The target was a phage tail assembly chaperone-like domain-containing protein from Pseudomonas.

Target sequence: MNDVSIDVFPSLIPSKEGLELLEWSSIRVRRDQLLRETDHTQVQDCPLSDVQRTQAAAYRKLLRDVPQDVGDPFTVVWPEMPAFLQYSK

Starting antibody Fv, numbered sequentially along each chain: VH: QVQLVQSGAEVKKPGSSVKVSCKASGYSLSLYYIHWVRQAPGQGLEWIGWILPIFSQTEYNEKFKGKATITADESTNTAYMELSSLRSEDTAVYYCARPEEGRRIAYWGQGTLVTVSS VL: DIQMTQSPSTLSASVGDRVTITCRSSQSLLSYYGNNFLEWYQQKPGKAPKLLIYKASNLQSGVPARFSGSGSGTEFTLTISSLQPDDFATYYCFQRYSLPYTFGQGTKVEVK

Modelled complex:
Amino acid sequence: MNDVSIDVFPSLIPSKEGLELLEWSSIRVRRDQLLRETDHTQVQDCPLSDVQRTQAAAYRKLLRDVPQDVGDPFTVVWPEMPAFLQYSK
Amino acid sequence: QVQLVQSGAEVKKPGSSVKVSCKASGYSLSLYYIHWVRQAPGQGLEWIGWILPIFSQTEYNEKFKGKATITADESTNTAYMELSSLRSEDTAVYYCARPEEGRRIAYWGQGTLVTVSS
Amino acid sequence: DIQMTQSPSTLSASVGDRVTITCRSSQSLLSYYGNNFLEWYQQKPGKAPKLLIYKASNLQSGVPARFSGSGSGTEFTLTISSLQPDDFATYYCFQRYSLPYTFGQGTKVEVK
Repeated sequence: MNDVSIDVFPSLIPSKEGLELLEWSSIRVRRDQLLRETDHTQVQDCPLSDVQRTQAAAYRKLLRDVPQDVGDPFTVVWPEMPAFLQYSK
Repeated sequence: QVQLVQSGAEVKKPGSSVKVSCKASGYSLSLYYIHWVRQAPGQGLEWIGWILPIFSQTEYNEKFKGKATITADESTNTAYMELSSLRSEDTAVYYCARPEEGRRIAYWGQGTLVTVSS
Repeated sequence: DIQMTQSPSTLSASVGDRVTITCRSSQSLLSYYGNNFLEWYQQKPGKAPKLLIYKASNLQSGVPARFSGSGSGTEFTLTISSLQPDDFATYYCFQRYSLPYTFGQGTKVEVK
């Protein structure tokens, strides 16, 4: 019976609340990184079309709203980054 | 005035397909999720999926993957749901719906009855 | 998938009665940020659902004050303080906590 490994392993597993906290921390880190990678789209001099500006703004708003609008952090569906931003990273 | 107006009732044979439309007015479709929900006769409500039109990004209830395809056309401000390989158990009223602030689903289309009979 | 179970399935009531409908979820709907992702809908025959309550207890704009929602986590209640003729309908709870989103099976409130 390998109860020692199992007991140690279960006592090292965070509670449900602890796992959710860790996942939300990871989500916030990813959100903040994606916002930083797209900050340049918000300056007046950025050479974007009106459509590109709308898409960038919409993407960033969806990112900012994730913590308020998502219940289960493990089923987050991230908004897709607009294609014109994926190659300029 | 936000409104969602759906296409009319359809009567279809088994094995065929149908495409239900949901035309938005009073707002631009692009930045709001459009949900699809069905209700079989005498039954409760089932969530099918959603689309976020600006990115053409969709999510489906696994039960409806392969059955339903959700699309949107921003130029006509219209969302669509296509049901393929229709069977008699696909007979239902199909609703499109849009969230309000905080993503609660507040605006509903009038529903489209799809009847599948041989 | 989160299963939503309503009780009762059918309820007979008279105008003026206090009506209580219960919804249980198979998992907690309470987010880390303290929101319950639970909504209540009213549906009349041949009509689309109408949102009554969101985040378990917030009254949607334009909904009469006789409607209220309570509960947290896995158990929720919709209350109609004094039933009116317009309130005979079917009521659904709906979870928007986790994909796929799911409805309860419905509670029909009908004339006694």

All structures and binding effects described here came from prediction, not from laboratory measurement.

The first candidate combined VH W50L and VL Y97Q. VH W50 had rested on target V77, while VL Y97 lay against target G71 and D72, hydrogen bonding to E20 and the D72 backbone. Introduced into this binder, the pair was a predicted setback for binding, and the starting design remained the current lead. No reliable pose emerged; either ring, or both, may have helped seat the antibody.

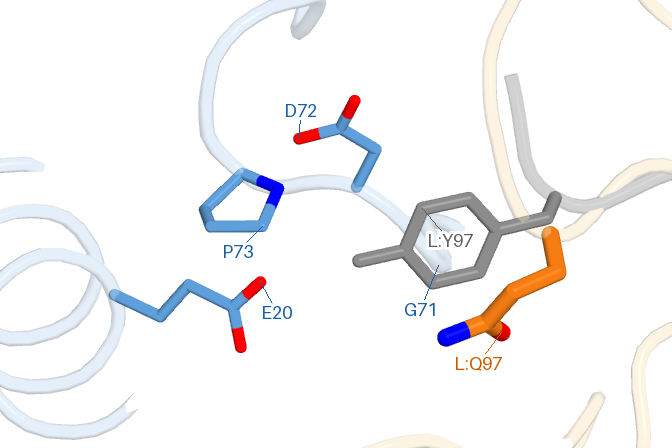
VL Y97Q near target E20, G71, D72 and P73, with the old side chain gray, the new one orange and target residues blue. Here and below, any dashes link polar atoms that lie close in one sampled model; the text counts only contacts that most of the models share.

Next came VH I54M and VL S31Q, at positions touching target Q55 and G71, respectively. For this variant, the predicted strength of binding grew, and it became the current lead. VH M54 additionally reached target A58, while VL Q31 added packing on target W24 and hydrogen bonds to the P67 and V70 backbone. Both longer, flexible side chains plausibly filled unused space.

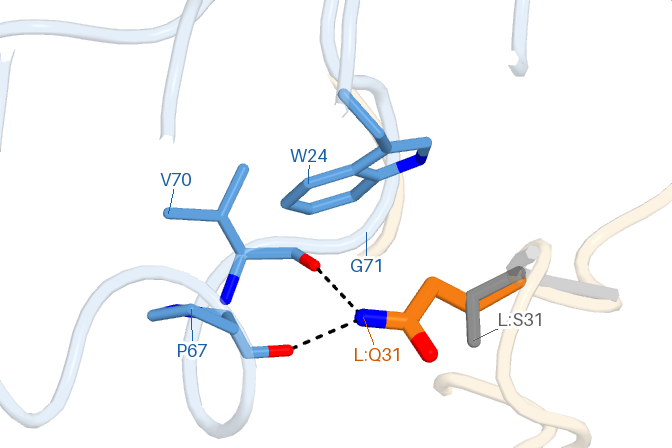
VL S31Q with target W24, P67, V70 and G71.

VH M54L and VL Q31S/F37L altered both new residues and a ring lying across target D69, V70 and G71. With the current lead as the baseline, they sharply lowered predicted affinity. The complex could not be placed reliably. Lost glutamine hydrogen bonds and reduced packing may both have contributed.

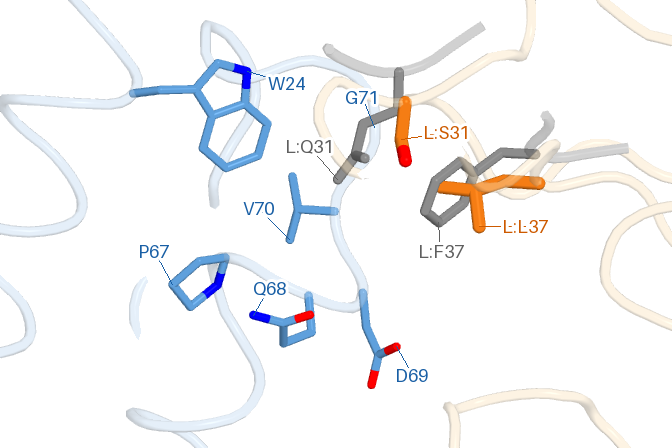
VL Q31S/F37L with target W24 and P67 through G71.

VH R103K and VL Q31H/Y97R changed the salt-bridge partner of target D69 and two residues flanking target G71. Together they were a large setback for modelled binding. Without a dependable pose, the cause was uncertain, though the VL swaps may have disrupted the fit to the target backbone.

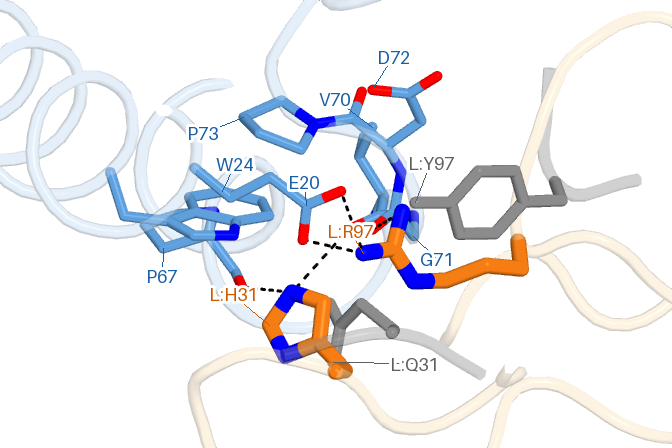
VL Q31H/Y97R with target E20, W24, P67 and V70 through P73.

VH L31E/R103K replaced a leucine touching target T54 and, again, the arginine paired with target D69. Predicted binding strengthened, making this the current lead. VH K103 preserved the salt bridge, pointing to the VL swaps as the previous candidate's likelier problem. VH E31 only grazed target T54, so the contacts did not explain the gain.

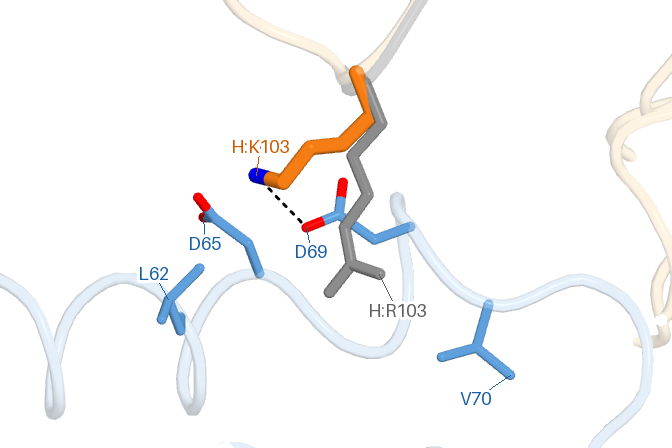
VH R103K with target L62, D65, D69 and V70.

VH F55V removed a ring that contacted target Y59, L62 and P82. Relative to the current lead, it raised computed affinity and was kept. The valine sat against target E80 and P82, VH E31 settled onto target T54 and A58, and VH L52 met target L62, although VL S98 lost its hydrogen bond to target D72. A smaller side chain probably let neighbouring residues approach the helix.

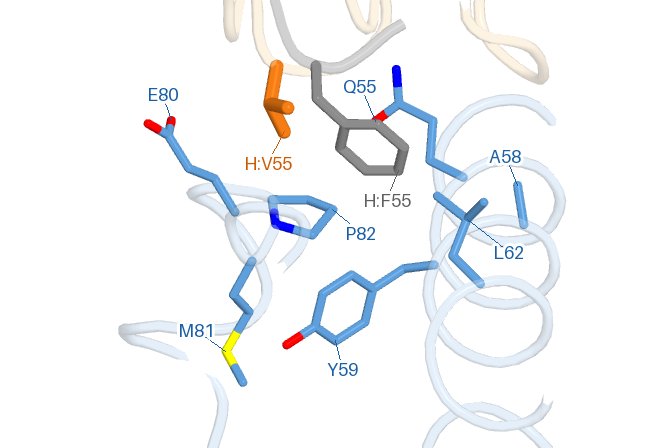
VH F55V with target Q55, A58, Y59, L62 and E80 through P82.

VH W50Y/V55Y put tyrosines at the positions touching target V77 and target E80 and P82. This pair was a major predicted setback. VH Y50 scarcely reached V77. VH Y55 kept the valine's partners, but VH E31 and M54 left target A58, and VH L52 left target P79. A smaller ring at 50 and renewed bulk at 55 may each have loosened the fit.

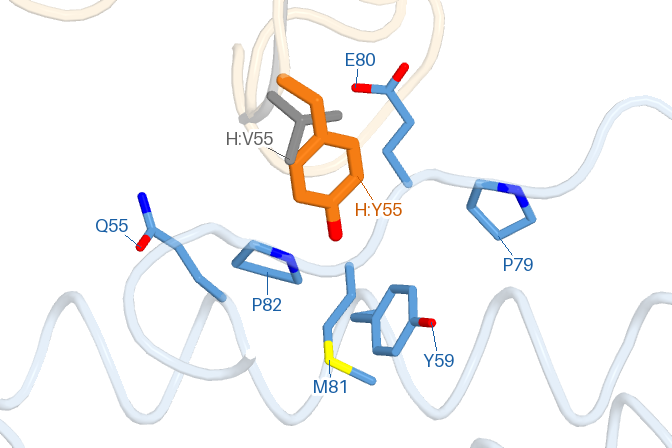
VH V55Y with target Q55, Y59 and P79 through P82.

VH Y32E/S56G/P99T changed three loop residues with no consistent target contact. For this candidate, predicted binding grew stronger, and it became the current lead. The new residues also stayed clear of the target. However, VH E31 shifted from target T54 to K61 and L62, and framework VH E74 hydrogen bonded to target Q55, while VH L52 lost target P79. The benefit was presumably indirect, perhaps through loop shape.

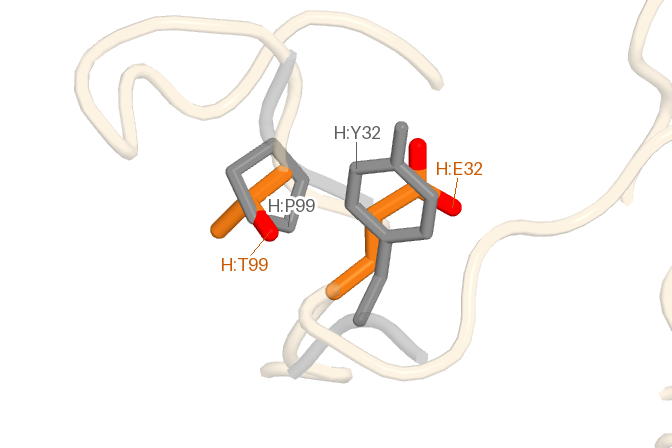
VH Y32E/P99T, with no target residue close enough to be drawn.

VL Y33H replaced a tyrosine that packed against target W24 and hydrogen bonded to R28. It kept predicted affinity near baseline and was not adopted. Histidine retained the packing without the hydrogen bond, suggesting that a ring against W24 was sufficient.

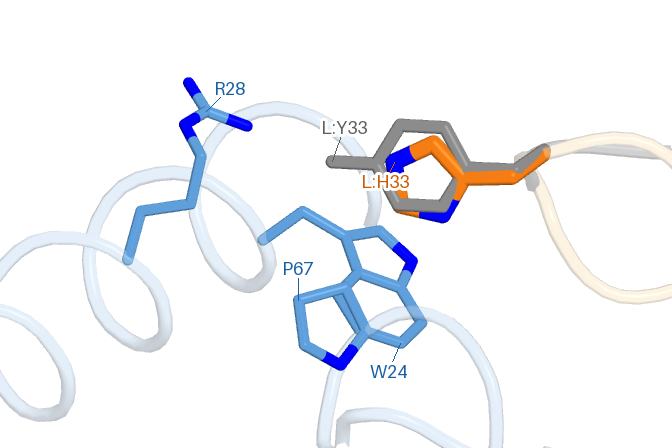
VL Y33H with target W24, R28 and P67.

VL Q31W/R96F/Y97L replaced both residues flanking target G71 and an arginine that brushed target D69. These swaps were a severe setback for predicted binding and yielded no credible pose. Tryptophan could not reproduce the glutamine's hydrogen bonding, one possible cause among three changes.

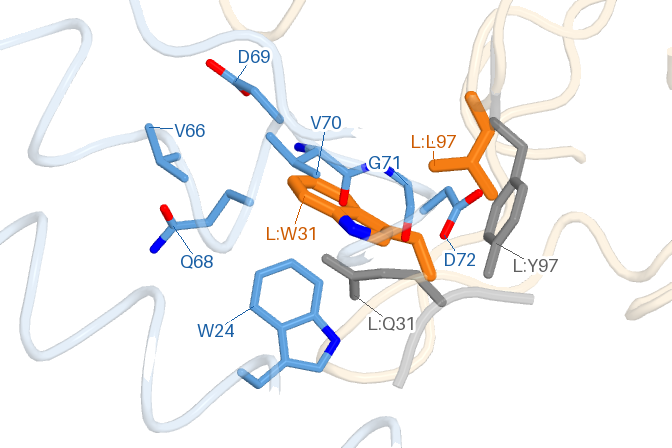
VL Q31W/Y97L, laid onto the earlier design's pose, with target W24, V66 and Q68 through D72.

VH Y33V and VL Y33E/F37N removed rings from target L62, W24 and the D69 to G71 stretch, respectively. The modelled strength of binding shrank greatly. VL E33 formed a salt bridge with target R28, and VL N37 hydrogen bonded to the target D69 backbone. However, VH V33 lost L62, VH E31 left target K61 and L62, and VL Q31 left W24. The new polar contacts apparently could not replace the packing.

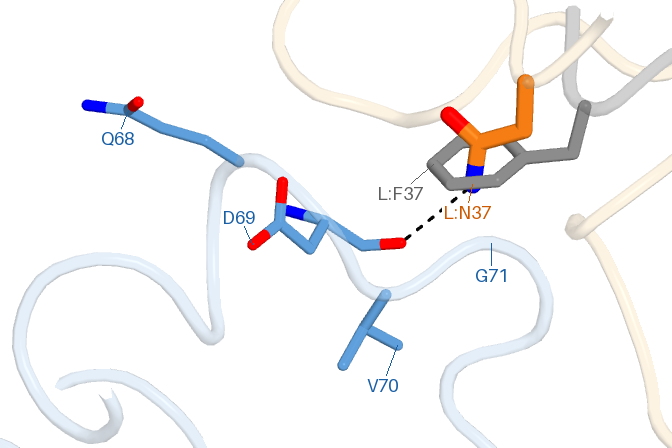
VL F37N with target Q68 through G71.

VH S30A/I105V trimmed a serine skimming target T54 and A58 and an isoleucine without stable target contact. Predicted affinity stayed about level, and the current lead was retained. Both positions remained peripheral, which probably explained the tolerance. VL Y33 lost its hydrogen bond to target R28, again suggesting that bond was dispensable.

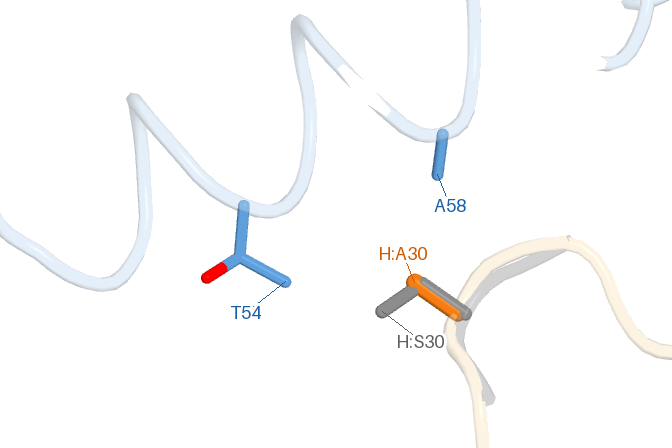
VH S30A with target T54 and A58.

VH Y33W enlarged the ring resting on target L62. Introduced alone, it was a predicted setback for binding. Tryptophan still touched L62, but VH E31 lost target K61 and L62. Since the same loss accompanied valine, tyrosine may have been the size that best supported this loop.

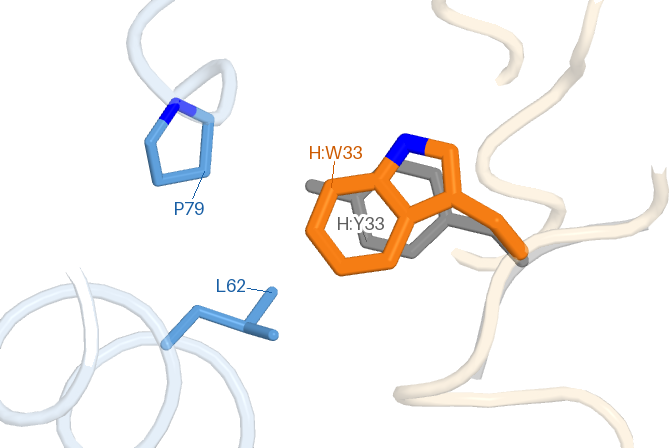
VH Y33W with target L62 and P79.

VL F37Y/Y97L changed the rings covering target D69 through D72. Computed binding weakened greatly. VL Y37 kept its packing and added a hydrogen bond to the target Q68 backbone. VL L97 kept target G71 and the D72 backbone hydrogen bond but stopped packing on D72. That loss, or the cost of accommodating the added hydroxyl, may have been responsible.

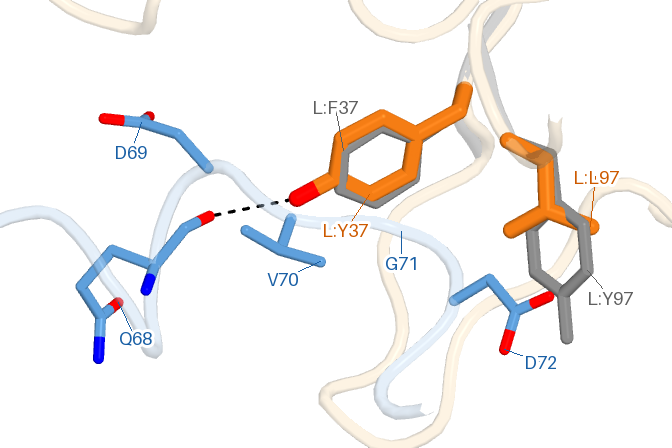
VL F37Y/Y97L with target Q68 through D72, the old binder laid onto the new pose.

VL F37W/S98R enlarged the ring on target D69 through G71 and the serine touching target D72. Against the current lead, the pair steeply lowered predicted affinity. VL R98 formed a salt bridge with D72 and reached target T75, while VL W37 traded D69 for target Q68. VH E31 lost target A58 and L62, and VH V55 lost target P82. The added bulk may have tilted the antibody, favoring VL contacts at the expense of VH.

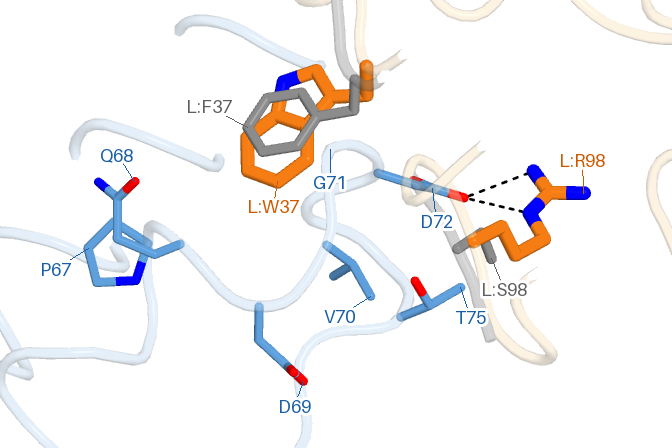
VL F37W/S98R with target P67 through D72 and T75, the old binder laid onto the new pose.

VL Q31Y replaced the glutamine that touched target W24 and G71 and hydrogen bonded to the P67 and V70 backbone. This single swap was a large predicted setback. Tyrosine preserved the packing but not the hydrogen bonds, and VH E31 and M54 lost contacts on the target helix. Glutamine's amide thus appeared important, consistent with the poorer candidates carrying serine, histidine or tryptophan here.

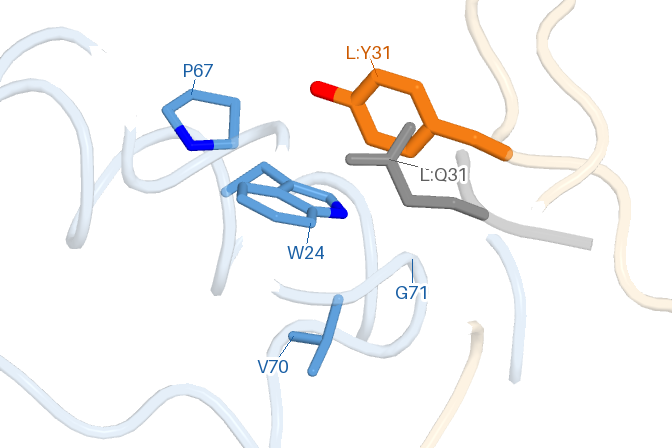
VL Q31Y with target W24, P67, V70 and G71.

The best design carried VH L31E/Y32E/I54M/F55V/S56G/P99T/R103K and VL S31Q. It was predicted to bind far better than the starting antibody, with a confidently modelled interface.

Final sequence: VH: QVQLVQSGAEVKKPGSSVKVSCKASGYSLSEEYIHWVRQAPGQGLEWIGWILPMVGQTEYNEKFKGKATITADESTNTAYMELSSLRSEDTAVYYCARTEEGKRIAYWGQGTLVTVSS VL: DIQMTQSPSTLSASVGDRVTITCRSSQSLLQYYGNNFLEWYQQKPGKAPKLLIYKASNLQSGVPARFSGSGSGTEFTLTISSLQPDDFATYYCFQRYSLPYTFGQGTKVEVK

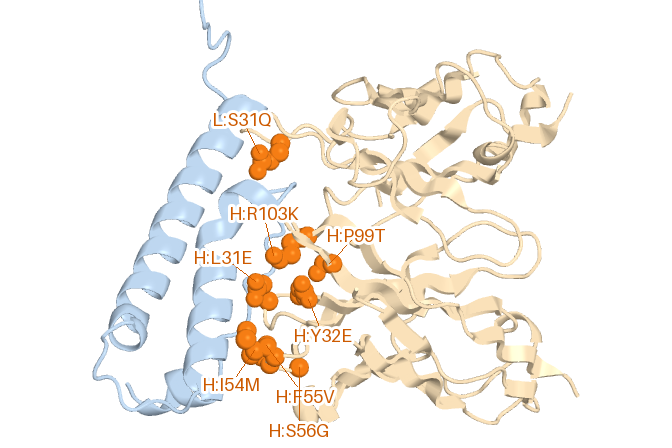
The whole final complex, with the target pale blue, the binder pale orange and side chains differing from the start as orange spheres.

The predictions favored a close fit around target P67 through D72: glutamine at VL 31 for backbone hydrogen bonds, phenylalanine at VL 37, tyrosine at VL 97, and lysine or arginine at VH 103 opposite target D69. Target W24 suited rings at VL 32 and 33. The target helix from Q55 to L62 was best met by VH E31, Y33, L52 and M54, with VH E101 pairing with target K61. Along target V77 through P82, the favored arrangement was tryptophan at VH 50, a small valine at VH 55, and VH Q57 hydrogen bonding to the backbone. Several of these preferences rested on combined swaps or modelled contacts alone. The predictions disfavored added bulk at VH 33 and 55, rings at VL 31, and new salt bridges or hydrogen bonds gained at the cost of existing packing.